# Fitting a helical minibinder to the strands of a peptidase domain

How do you cover a patch of exposed aromatic and aliphatic side chains without stranding the charged groups around it? That was the problem posed by this largely beta-stranded site on a peptidase S24/S26A/S26B/S26C domain-containing protein from Candidatus Kaiserbacteria. The structures and binding outcomes here were all computed, and no experimental affinity measurements back them.

Target sequence: MAGFGSPIDDGRDVGSLEAWLLADPDATYLISMDGDALLDAQIAPGDFLLTQRTRTVRAGDIVVAEIDGDYVVRFLRKNGRGEQYLEAANDAYPKLVPQESLNIEGKVIACIRKYGSE

Starting 91-residue minibinder: SSDDDEKELAKISAEYLKLLEKALKVLKAMKKDAKKNKKEAKKLMKQLWAFYDKAQKLFYKTKDKKIKKTALKHNRVVVRIVEILIKMMMQ

Predicted starting complex, target first:
């Protein structure tokens, strides 16, 4: 039974998919993608987004965020003055500039798509 | 000490149970009308993360494996409730 369910010399598949994907499993959760705002980033409706609570986010990260009372999944961007805004990967969606609040709830670290369900 | 850690776990577990009771009320309200209850859900989510941080501090402080396990179990439930709240608020 050497190597099955145990580490292999090349390090692949060393334990579980959960261990491989998660840097901090205690603060990680799944959000389903309900809409198509990130379609051009290859994230489609019905995909699952592995989201990590973090205090460190950067421009270019995909975030789960509260903006002006609404919860969305978008790219985090900064303008030339360092001001944050949210941007879709879909031309049908406008840039979202916070008027009252912007709270980052987590950073999307993986996209998981299930196949084979009917 | 181990005795102090057990007392702290008892306080945290009592807080956890009260927070679960509140979460059930908020989730029931959200099922009826998620839009109307977004403010209460956001307030609950802040309370859930505050508890998470408290339990995590105990997890790293204690050397007692049973206390570590209980703190972790509480926090996994807390994260699951946060997940459900976010899903409901995104609808």
């Amino acid at each position: 039974m050497a190597g099955f369910g145990s580490p292999i010399d090349d390090g692949r598949d060393v334990g579980s998919l959960e261990a491989w994907l998660l840097a901090d499993p205690d603060a990680t959760y799944l959000i389903s993608m309900d809409g198509d705002a990130l379609l051009d980033a290859q994230i489609a409706p019905g995909d699952f987004l592995l989201t990590q609570r973090t205090r460190t986010v950067r421009a270019g990260d995909i975030v789960v965020a509260e903006i002006d009372g609404d919860y969305v999944v978008r790219f985090l961007r900064k303008n030339g003055r360092g001001e944050q805004y949210l941007e879709a990967a879909n031309d049908a969606y406008p840039k979202l500039v916070p008027q009252e609040s912007l709270n980052i709830e987590g950073k999307v670290i993986a996209c998981i798509r299930k196949y084979g369900s009917e | 000490s181990s005795d102090d850690d057990e007392k702290e776990l008892a306080k945290i577990s009592a807080e956890y149970l009260k927070l679960l009771e509140k979460a059930l009320k908020v989730l029931k309200a959200m099922k009826k009308d998620a839009k109307k209850n977004k403010k209460e859900a956001k307030k609950l989510m802040k309370q859930l993360w505050a508890f998470y941080d408290k339990a995590q501090k105990l997890f790293y402080k204690t050397k007692d494996k049973k206390i570590k396990k209980t703190a972790l179990k509480h926090n996994r439930v807390v994260v699951r409730i946060v997940e459900i709240l976010i899903k409901m608020m995104m609808q």

The binder began with its second and third helices against the target. Its Trp49, Val79 and Ile86 lay on target Tyr29, and its Met45, Met89 and Met90 on target Tyr71, while its Lys38, Lys42 and Asp53 formed salt bridges. Each trial was compared with the parent sequence, meaning the best design up to that point. Mutations always refer to the binder.

## Trial 1: K87Q

The predicted verdict on K87Q was a greatly improved binder. Lys87, in helix 3, had only grazed target Ile31 and Ser32. Glutamine settled against Ser32 and hydrogen-bonded to its backbone. The shorter, neutral amide probably suited this strand because it could satisfy a main-chain polar group without bringing a charge into the interface. This variant became the parent sequence.

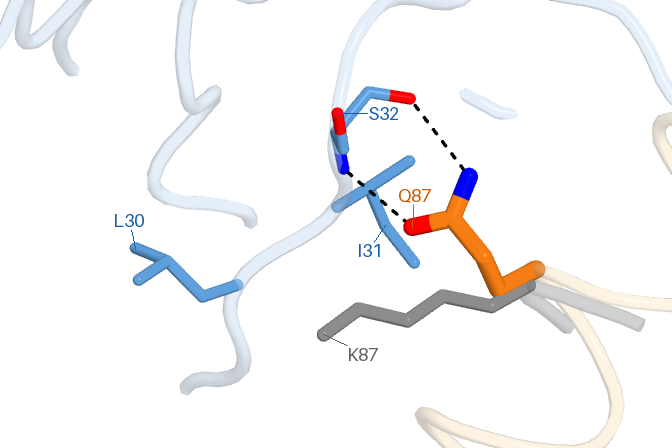
K87Q beside target Leu30, Ile31 and Ser32, with the old side chain in gray, the new one in orange and target residues in blue. Here and below, any dashes link polar atoms that lie close in one sampled model; some don't hold up in repeat predictions, and the text doesn't count them.

## Trial 2: M45K + M90L

In this model, M45K + M90L appeared to leave the binder better at binding. In helix 2, Met45 had rested on target Tyr71, whereas lysine lay against target Glu105 and formed a salt bridge with it. In the loop after helix 3, Leu90 kept methionine's contacts with target Ile31, Tyr71 and Val73 and added Val72.

Binder Trp49 and Ile86 also picked up Glu105, and a hydrogen bond to the target's Gly69 backbone passed from binder Lys38 to Lys42. Charge pairing and a snugger hydrophobic fit were both plausible causes, so neither mutation earned sole credit. Both were carried forward.

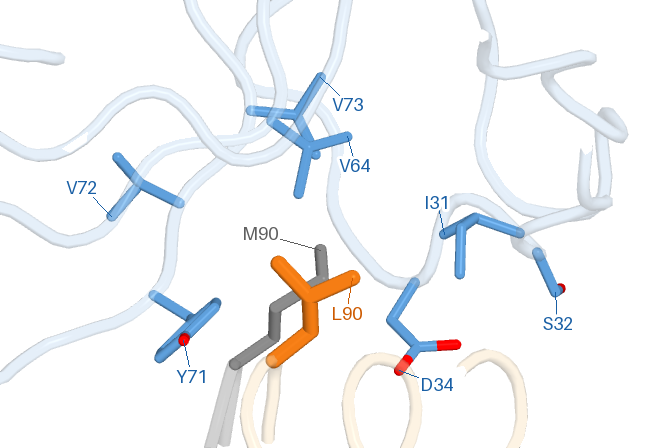
M90L among target Ile31, Val64, Tyr71, Val72 and Val73.

## Trial 3: K42N

In the computational screen, K42N was predicted to weaken binding. Lys42 in helix 2 had lain across target Glu66 and Tyr71, pairing with the Glu66 carboxylate and hydrogen-bonding to the Gly69 backbone. Asparagine offered only a hydrogen bond to Tyr71, and binder Trp49 lost its bond to target Glu105. This acidic corner seemed to need lysine's reach and charge, and the parent sequence kept it.

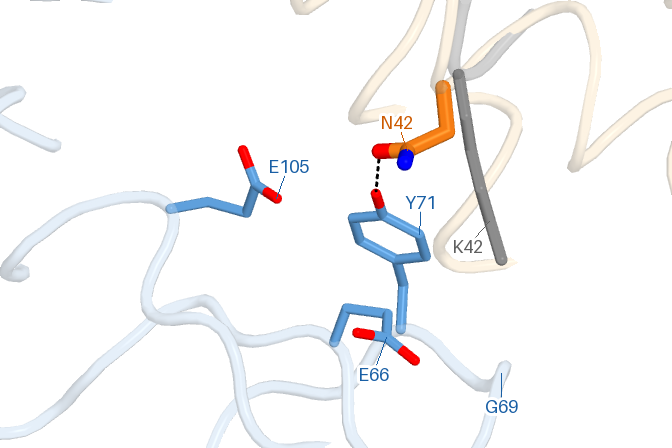
K42N with target Glu66, Gly69, Tyr71 and Glu105.

## Trial 4: E40K + E83Q

The modelled effect of E40K + E83Q was roughly neutral for binding. Position 40 in helix 2 had no lasting target contact with either charge. In helix 3, Gln83 preserved glutamate's hydrogen bond to the target's Leu30 backbone and its contact with Tyr29, though it no longer nestled against Leu30. Binder Gln87 also slipped off target Ile31. The pair was not adopted.

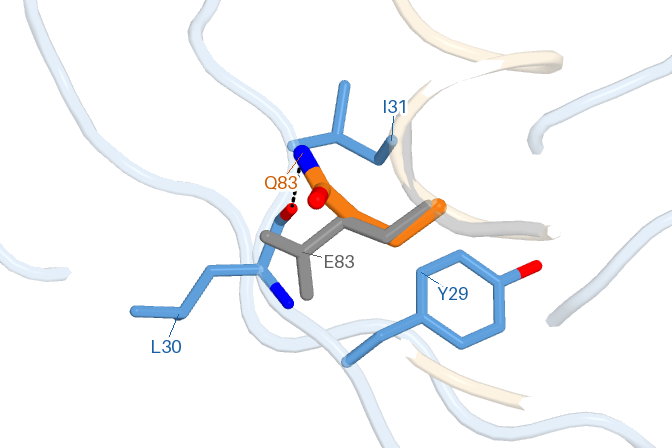
E83Q next to target Tyr29, Leu30 and Ile31.

## Trial 5: K65P

The model suggested that K65P did not appreciably affect recognition of the target. Neither residue at this helix 3 position engaged it. Proline often disrupts helices, but the only interface change noted was again the loss of binder Gln87's contact with target Ile31. The parent sequence stayed.

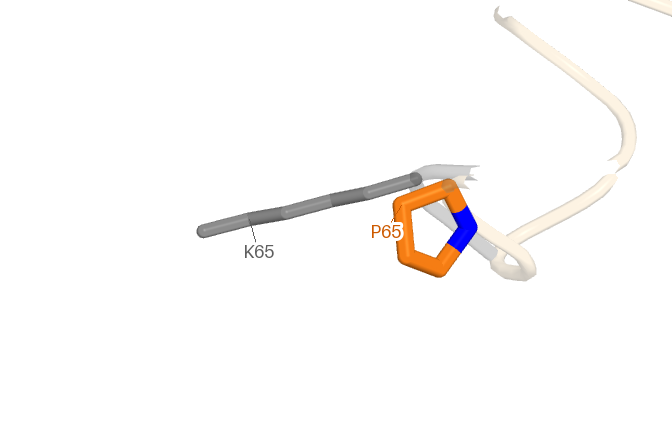
K65P, with no target residue close enough to be drawn.

## Trial 6: S2N

The S2N form was predicted to grip the target about as tightly as the parent sequence. This swap of small polar residues sat at the start of helix 1, with no stable target contact before or after. Binder Gln87 once more let go of target Ile31, suggesting that this contact was marginal. S2N was left behind.

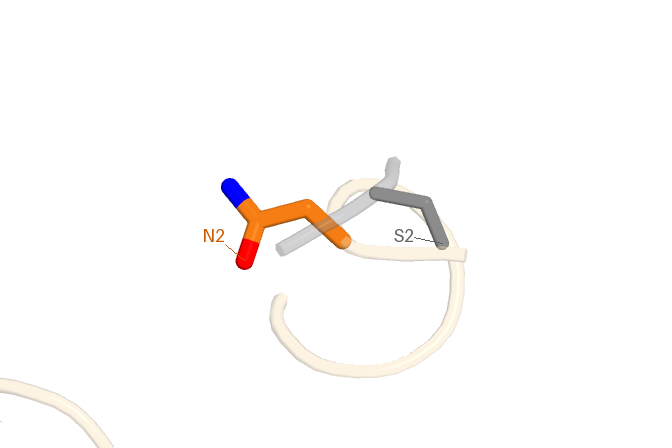
S2N, with no target residue near enough to show.

## Trial 7: E83Q

For E83Q alone, the computed verdict was an equivalent binder. As in trial 4, Gln83 kept the contact with target Tyr29 and the Leu30 backbone hydrogen bond but gave up packing against Leu30. An amide carbonyl can accept a hydrogen bond much as a carboxylate does, which may be why the charge was dispensable. The parent sequence was unchanged.

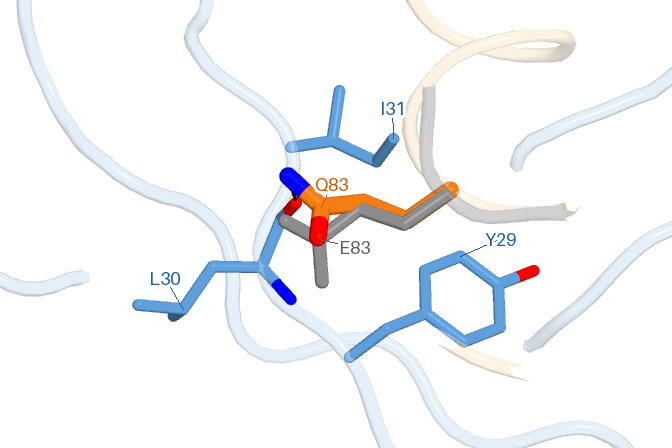
E83Q alongside target Tyr29, Leu30 and Ile31.

## Trial 8: Q87W

Q87W appeared in the model to make the binder worse at binding. Tryptophan still hydrogen-bonded to target Ser32, but it lost glutamine's bond to that residue's backbone and its packing on Ile31 and Ser32. Binder Lys42 also came off target Tyr71. The rigid indole was probably a poor shape for reaching the main chain, and Gln87 stayed.

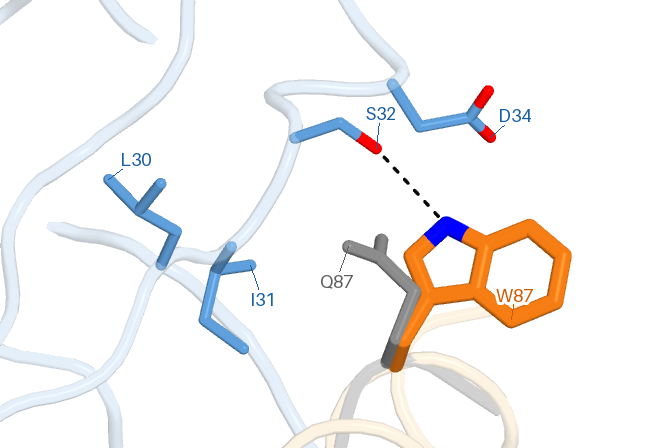
Q87W near target Leu30, Ile31, Ser32 and Asp34.

## Trial 9: K45V + I86K

K45V + I86K was predicted to weaken binding sharply. Val45 lost lysine's salt bridge to target Glu105 and found no steady replacement. Lys86 in helix 3 took over that bridge and still touched target Tyr29, but abandoned isoleucine's packing on Ile31 and Tyr71.

The binder shifted, gaining a salt bridge from its Arg76 to target Glu18 while losing the one from its Lys38 to target Asp70 and the bond from its Lys42 to target Gly69. Moving the positive charge into the hydrophobic centre was a likely cost, although the two mutations were not separated. Both were rejected.

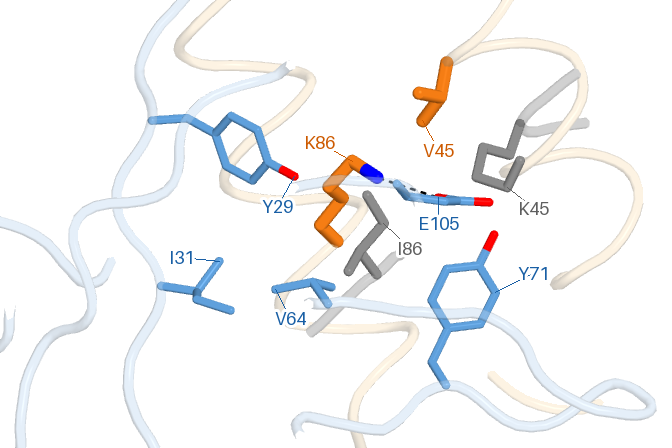
I86K and K45V with target Tyr29, Ile31, Val64, Tyr71 and Glu105.

## Trial 10: K45Q + F59L + Q87H + Q91M

The computed effect of K45Q + F59L + Q87H + Q91M was strongly unfavorable for binding. Gln45 replaced the salt bridge with hydrogen bonds to target Tyr71 and Glu105. His87 only brushed target Ser32, losing the backbone bond. Position 59 in helix 2 stayed out of contact, and the terminal residue 91 lost a faint touch on target Asp34.

Binder Trp49 and Ile86 also released Glu105, and binder Lys42 released target Gly69. Weakening two polar anchors together may explain the large drop, but the blame could not be divided. None was kept.

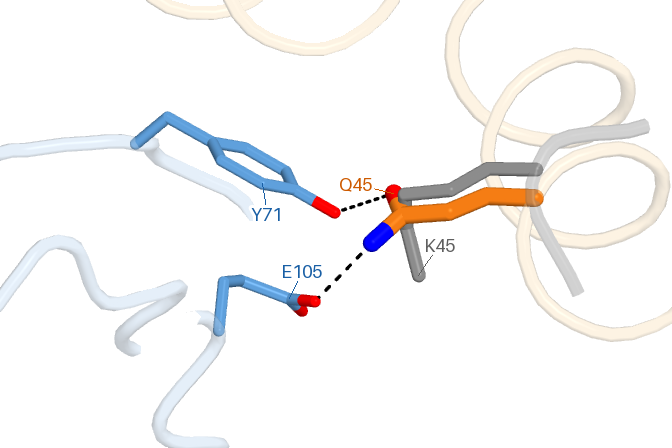
K45Q beside target Tyr71 and Glu105.

## Trial 11: Y60F

According to the model, Y60F left recognition of the target about the same. Tyr60 in helix 2 had made no persistent contact, and phenylalanine just skimmed target Ala23. The binder moved, bringing its Gln56, Leu72 and Arg76 to target Asp24, Leu22 and Glu18, respectively. These extra contacts brought no clear predicted advantage, so Tyr60 remained.

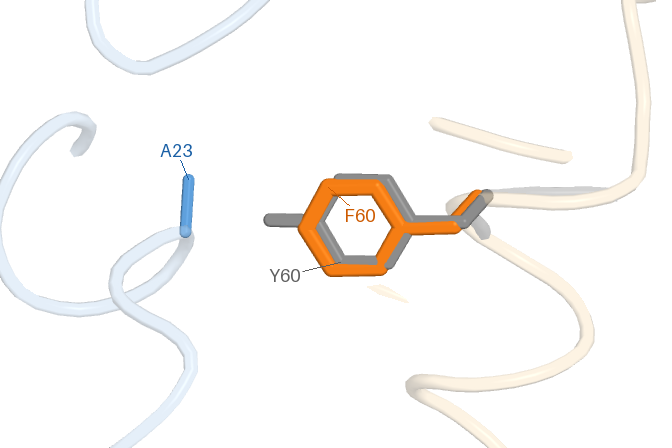
Y60F near target Ala23, with the old binder laid onto the new pose.

## Trial 12: W49D + Y52L

The W49D + Y52L form was expected to grip the target less tightly. Trp49 in helix 2 had covered target Ala27, Tyr29 and Arg53 and hydrogen-bonded to Glu105. Aspartate formed a salt bridge with Arg53, but sat close to the like charge of Glu105. One turn along, Leu52 leaned on Arg53, whereas tyrosine had rested on Ala27.

The pose shifted, and binder Leu90 left target Ile31. The new charge pair apparently could not repay the lost aromatic surface and the likely repulsion. The parent sequence kept both aromatics.

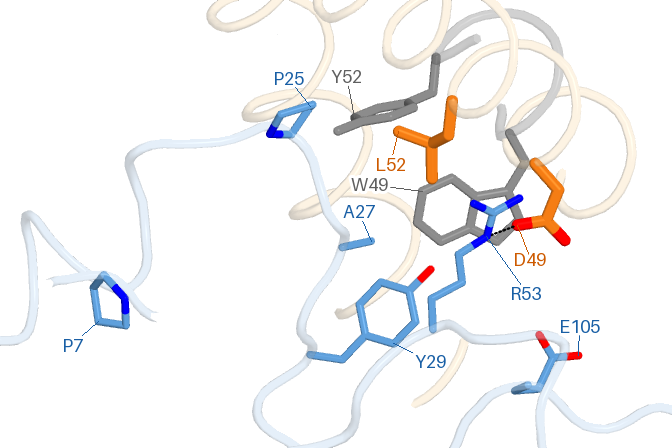
W49D and Y52L with target Ala27, Tyr29, Arg53 and Glu105.

## Trial 13: K38Q + K45Y + R76E + L90A

For K38Q + K45Y + R76E + L90A, the predicted verdict was a severely impaired binder. No reliable bound arrangement emerged, so new contacts could not be read. The mutations removed the helix 2 lysines paired with target Asp70 and Glu105, and cut back the leucine that had covered target Ile31 and Tyr71 through Val73. Arg76 in helix 3 had held no steady contact in the parent sequence. The combined losses were a plausible cause, and the set was discarded.

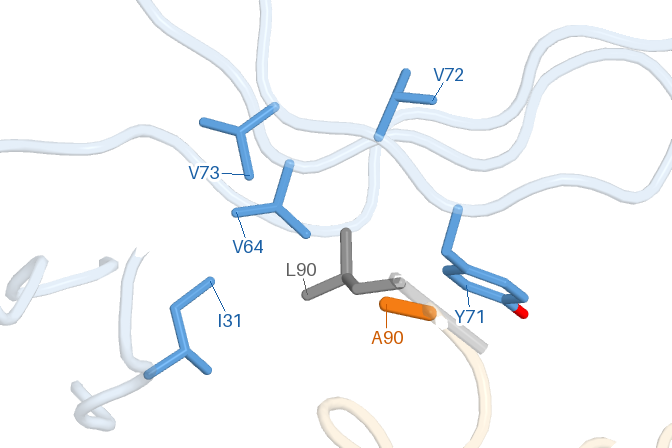
L90A with target Ile31, Val64, Tyr71, Val72 and Val73.

## Trial 14: I86L

In this model, I86L seemed to leave the binder no better or worse at binding. Leucine kept isoleucine's contacts with target Tyr29, Tyr71 and Glu105 but missed Ile31. Around it, binder Lys38 gained a bond to the target's Gly69 backbone, while binder Trp49 lost its bond to Glu105. Hydrophobic bulk apparently mattered more here than exact branching. Ile86 was retained.

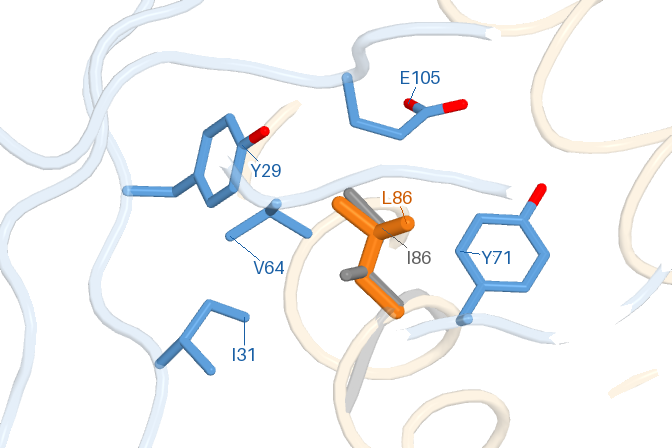
I86L among target Tyr29, Ile31, Val64, Tyr71 and Glu105.

## Trial 15: K38L + F59L + E83A + L90V

The screen predicted that K38L + F59L + E83A + L90V would leave binding essentially unchanged. Leu38 gave up the salt bridge to target Asp70, Ala83 kept only target Tyr29, and Val90 reached only target Val73. Leu59 made no contact.

Meanwhile, binder Gln87 gained hydrogen bonds to target Ser32 and Asp34, and binder Gln91 settled on Asp70. These may have offset the losses, though the contacts did not fully explain such tolerance. The parent sequence stood.

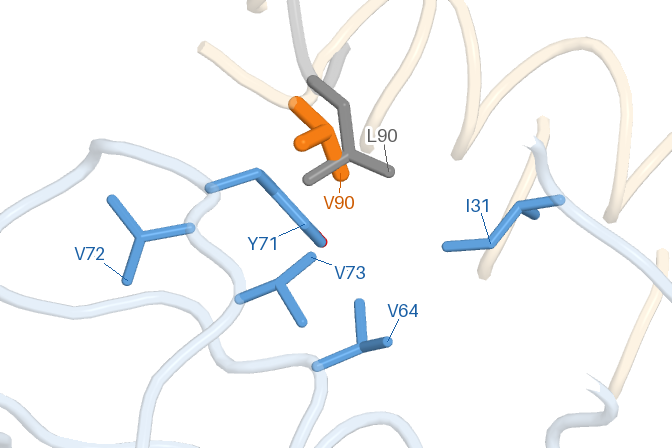
L90V facing target Ile31, Val64, Tyr71, Val72 and Val73.

## Trial 16: Q87M

The modelled effect of Q87M was unfavorable for binding. Methionine lay against target Ile31 and Ser32 as glutamine had, but made no hydrogen bond to the Ser32 backbone. With similar size and no other contact changes noted, this was the cleanest sign that the bond itself mattered. Gln87 was kept.

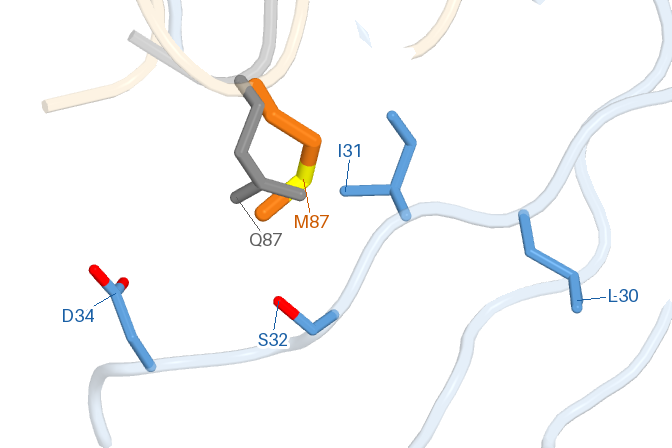
Q87M beside target Leu30, Ile31, Ser32 and Asp34.

## Trial 17: L24E + A71L + R80D + E83Q

The model suggested that L24E + A71L + R80D + E83Q enhanced recognition of the target. Binder positions 24 in helix 1 and 71 and 80 in helix 3 had no steady target contact before or after. Gln83 preserved glutamate's contacts with target Tyr29 and Leu30, including the backbone bond. Binder Lys38 gained a bond to the target's Gly69 backbone, and binder Gln87 left target Ile31.

These small changes did not explain the gain, especially as E83Q alone had been neutral. An indirect effect on the helical bundle or its charge distribution was possible. All four mutations entered the parent sequence.

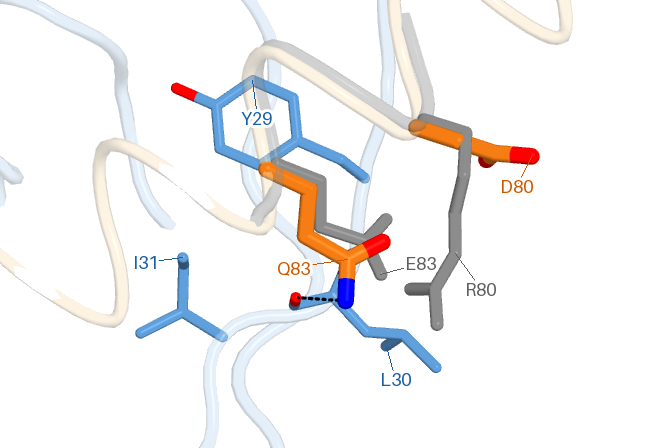
E83Q and R80D near target Tyr29, Leu30 and Ile31.

## Trial 18: W49E + Q87Y + L90Y + Q91K

The W49E + Q87Y + L90Y + Q91K form was predicted to grip the target far less tightly. The model could not place it with confidence. In the parent sequence, Trp49 had covered target Tyr29, Gln87 had bonded to the Ser32 backbone, Leu90 had sat against Ile31 and Val73, and Gln91 had made a main-chain hydrogen bond with Tyr71. An acid near target Glu105 and crowding by two tyrosines were possible causes, but neither was isolated. The variant was dropped.

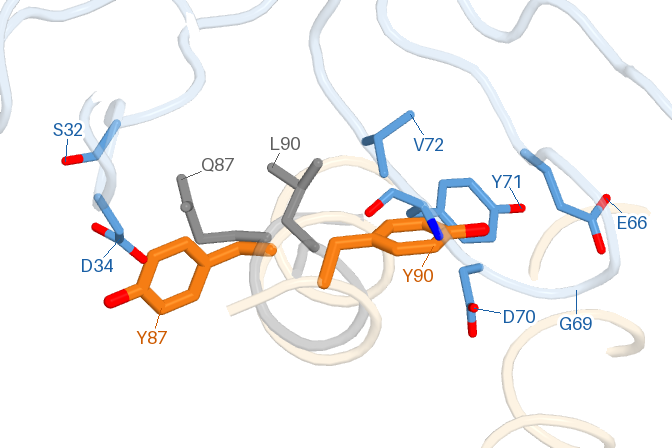
L90Y and Q87Y near target Ser32, Asp34, Asp70, Tyr71 and Val72, with the variant laid onto the earlier design's pose.

## What this target wants from a binder

The best design came from trial 17 and carried L24E + M45K + A71L + R80D + E83Q + K87Q + M90L. It was predicted to bind far better than the start, with a confidently modelled interface.

Final sequence: SSDDDEKELAKISAEYLKLLEKAEKVLKAMKKDAKKNKKEAKKLKKQLWAFYDKAQKLFYKTKDKKIKKTLLKHNRVVVDIVQILIQMMLQ

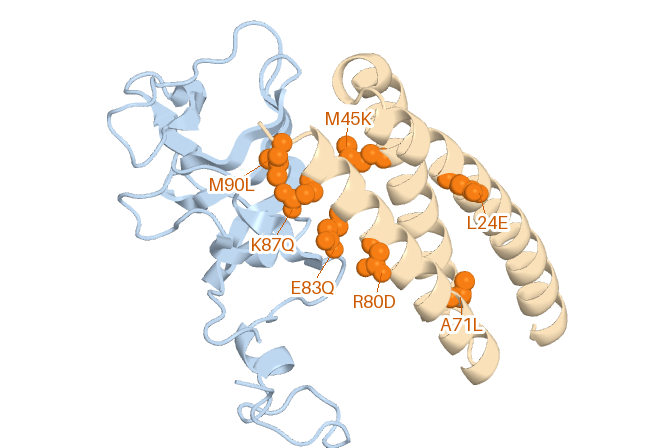
The final complex, with the target in pale blue, the binder in pale orange and the side chains that differ from the start as orange spheres.

The predictions favored a hydrophobic centre. Binder Trp49, Val79 and Ile86 covered target Tyr29, while Met89 and Leu90 covered Tyr71, with Ile86 and Leu90 also meeting Ile31. Leucine was an acceptable substitute at binder position 86, and valine was tolerated at 90 in one combination.

Around that centre, they favored neutral amides against the target's backbone and lysines against its acids. Binder Gln87, bonded to target Ser32, had the clearest support, outperforming lysine, tryptophan and methionine. Position 83 could reach the target's Leu30 backbone with either glutamine or glutamate. Binder Lys42 facing target Glu66 was supported by a single mutation, and Lys45 facing Glu105 only by combinations. The bridge from binder Lys38 to target Asp70 looked more expendable, and the one from binder Asp53 to target Arg53 went untested.

The predictions argued against shortening binder Lys42 to asparagine or giving up the backbone bond at 87. Less directly, because these came with other mutations, they also argued against an acid at 49, a lysine at 86 and removing the positive charge at 45.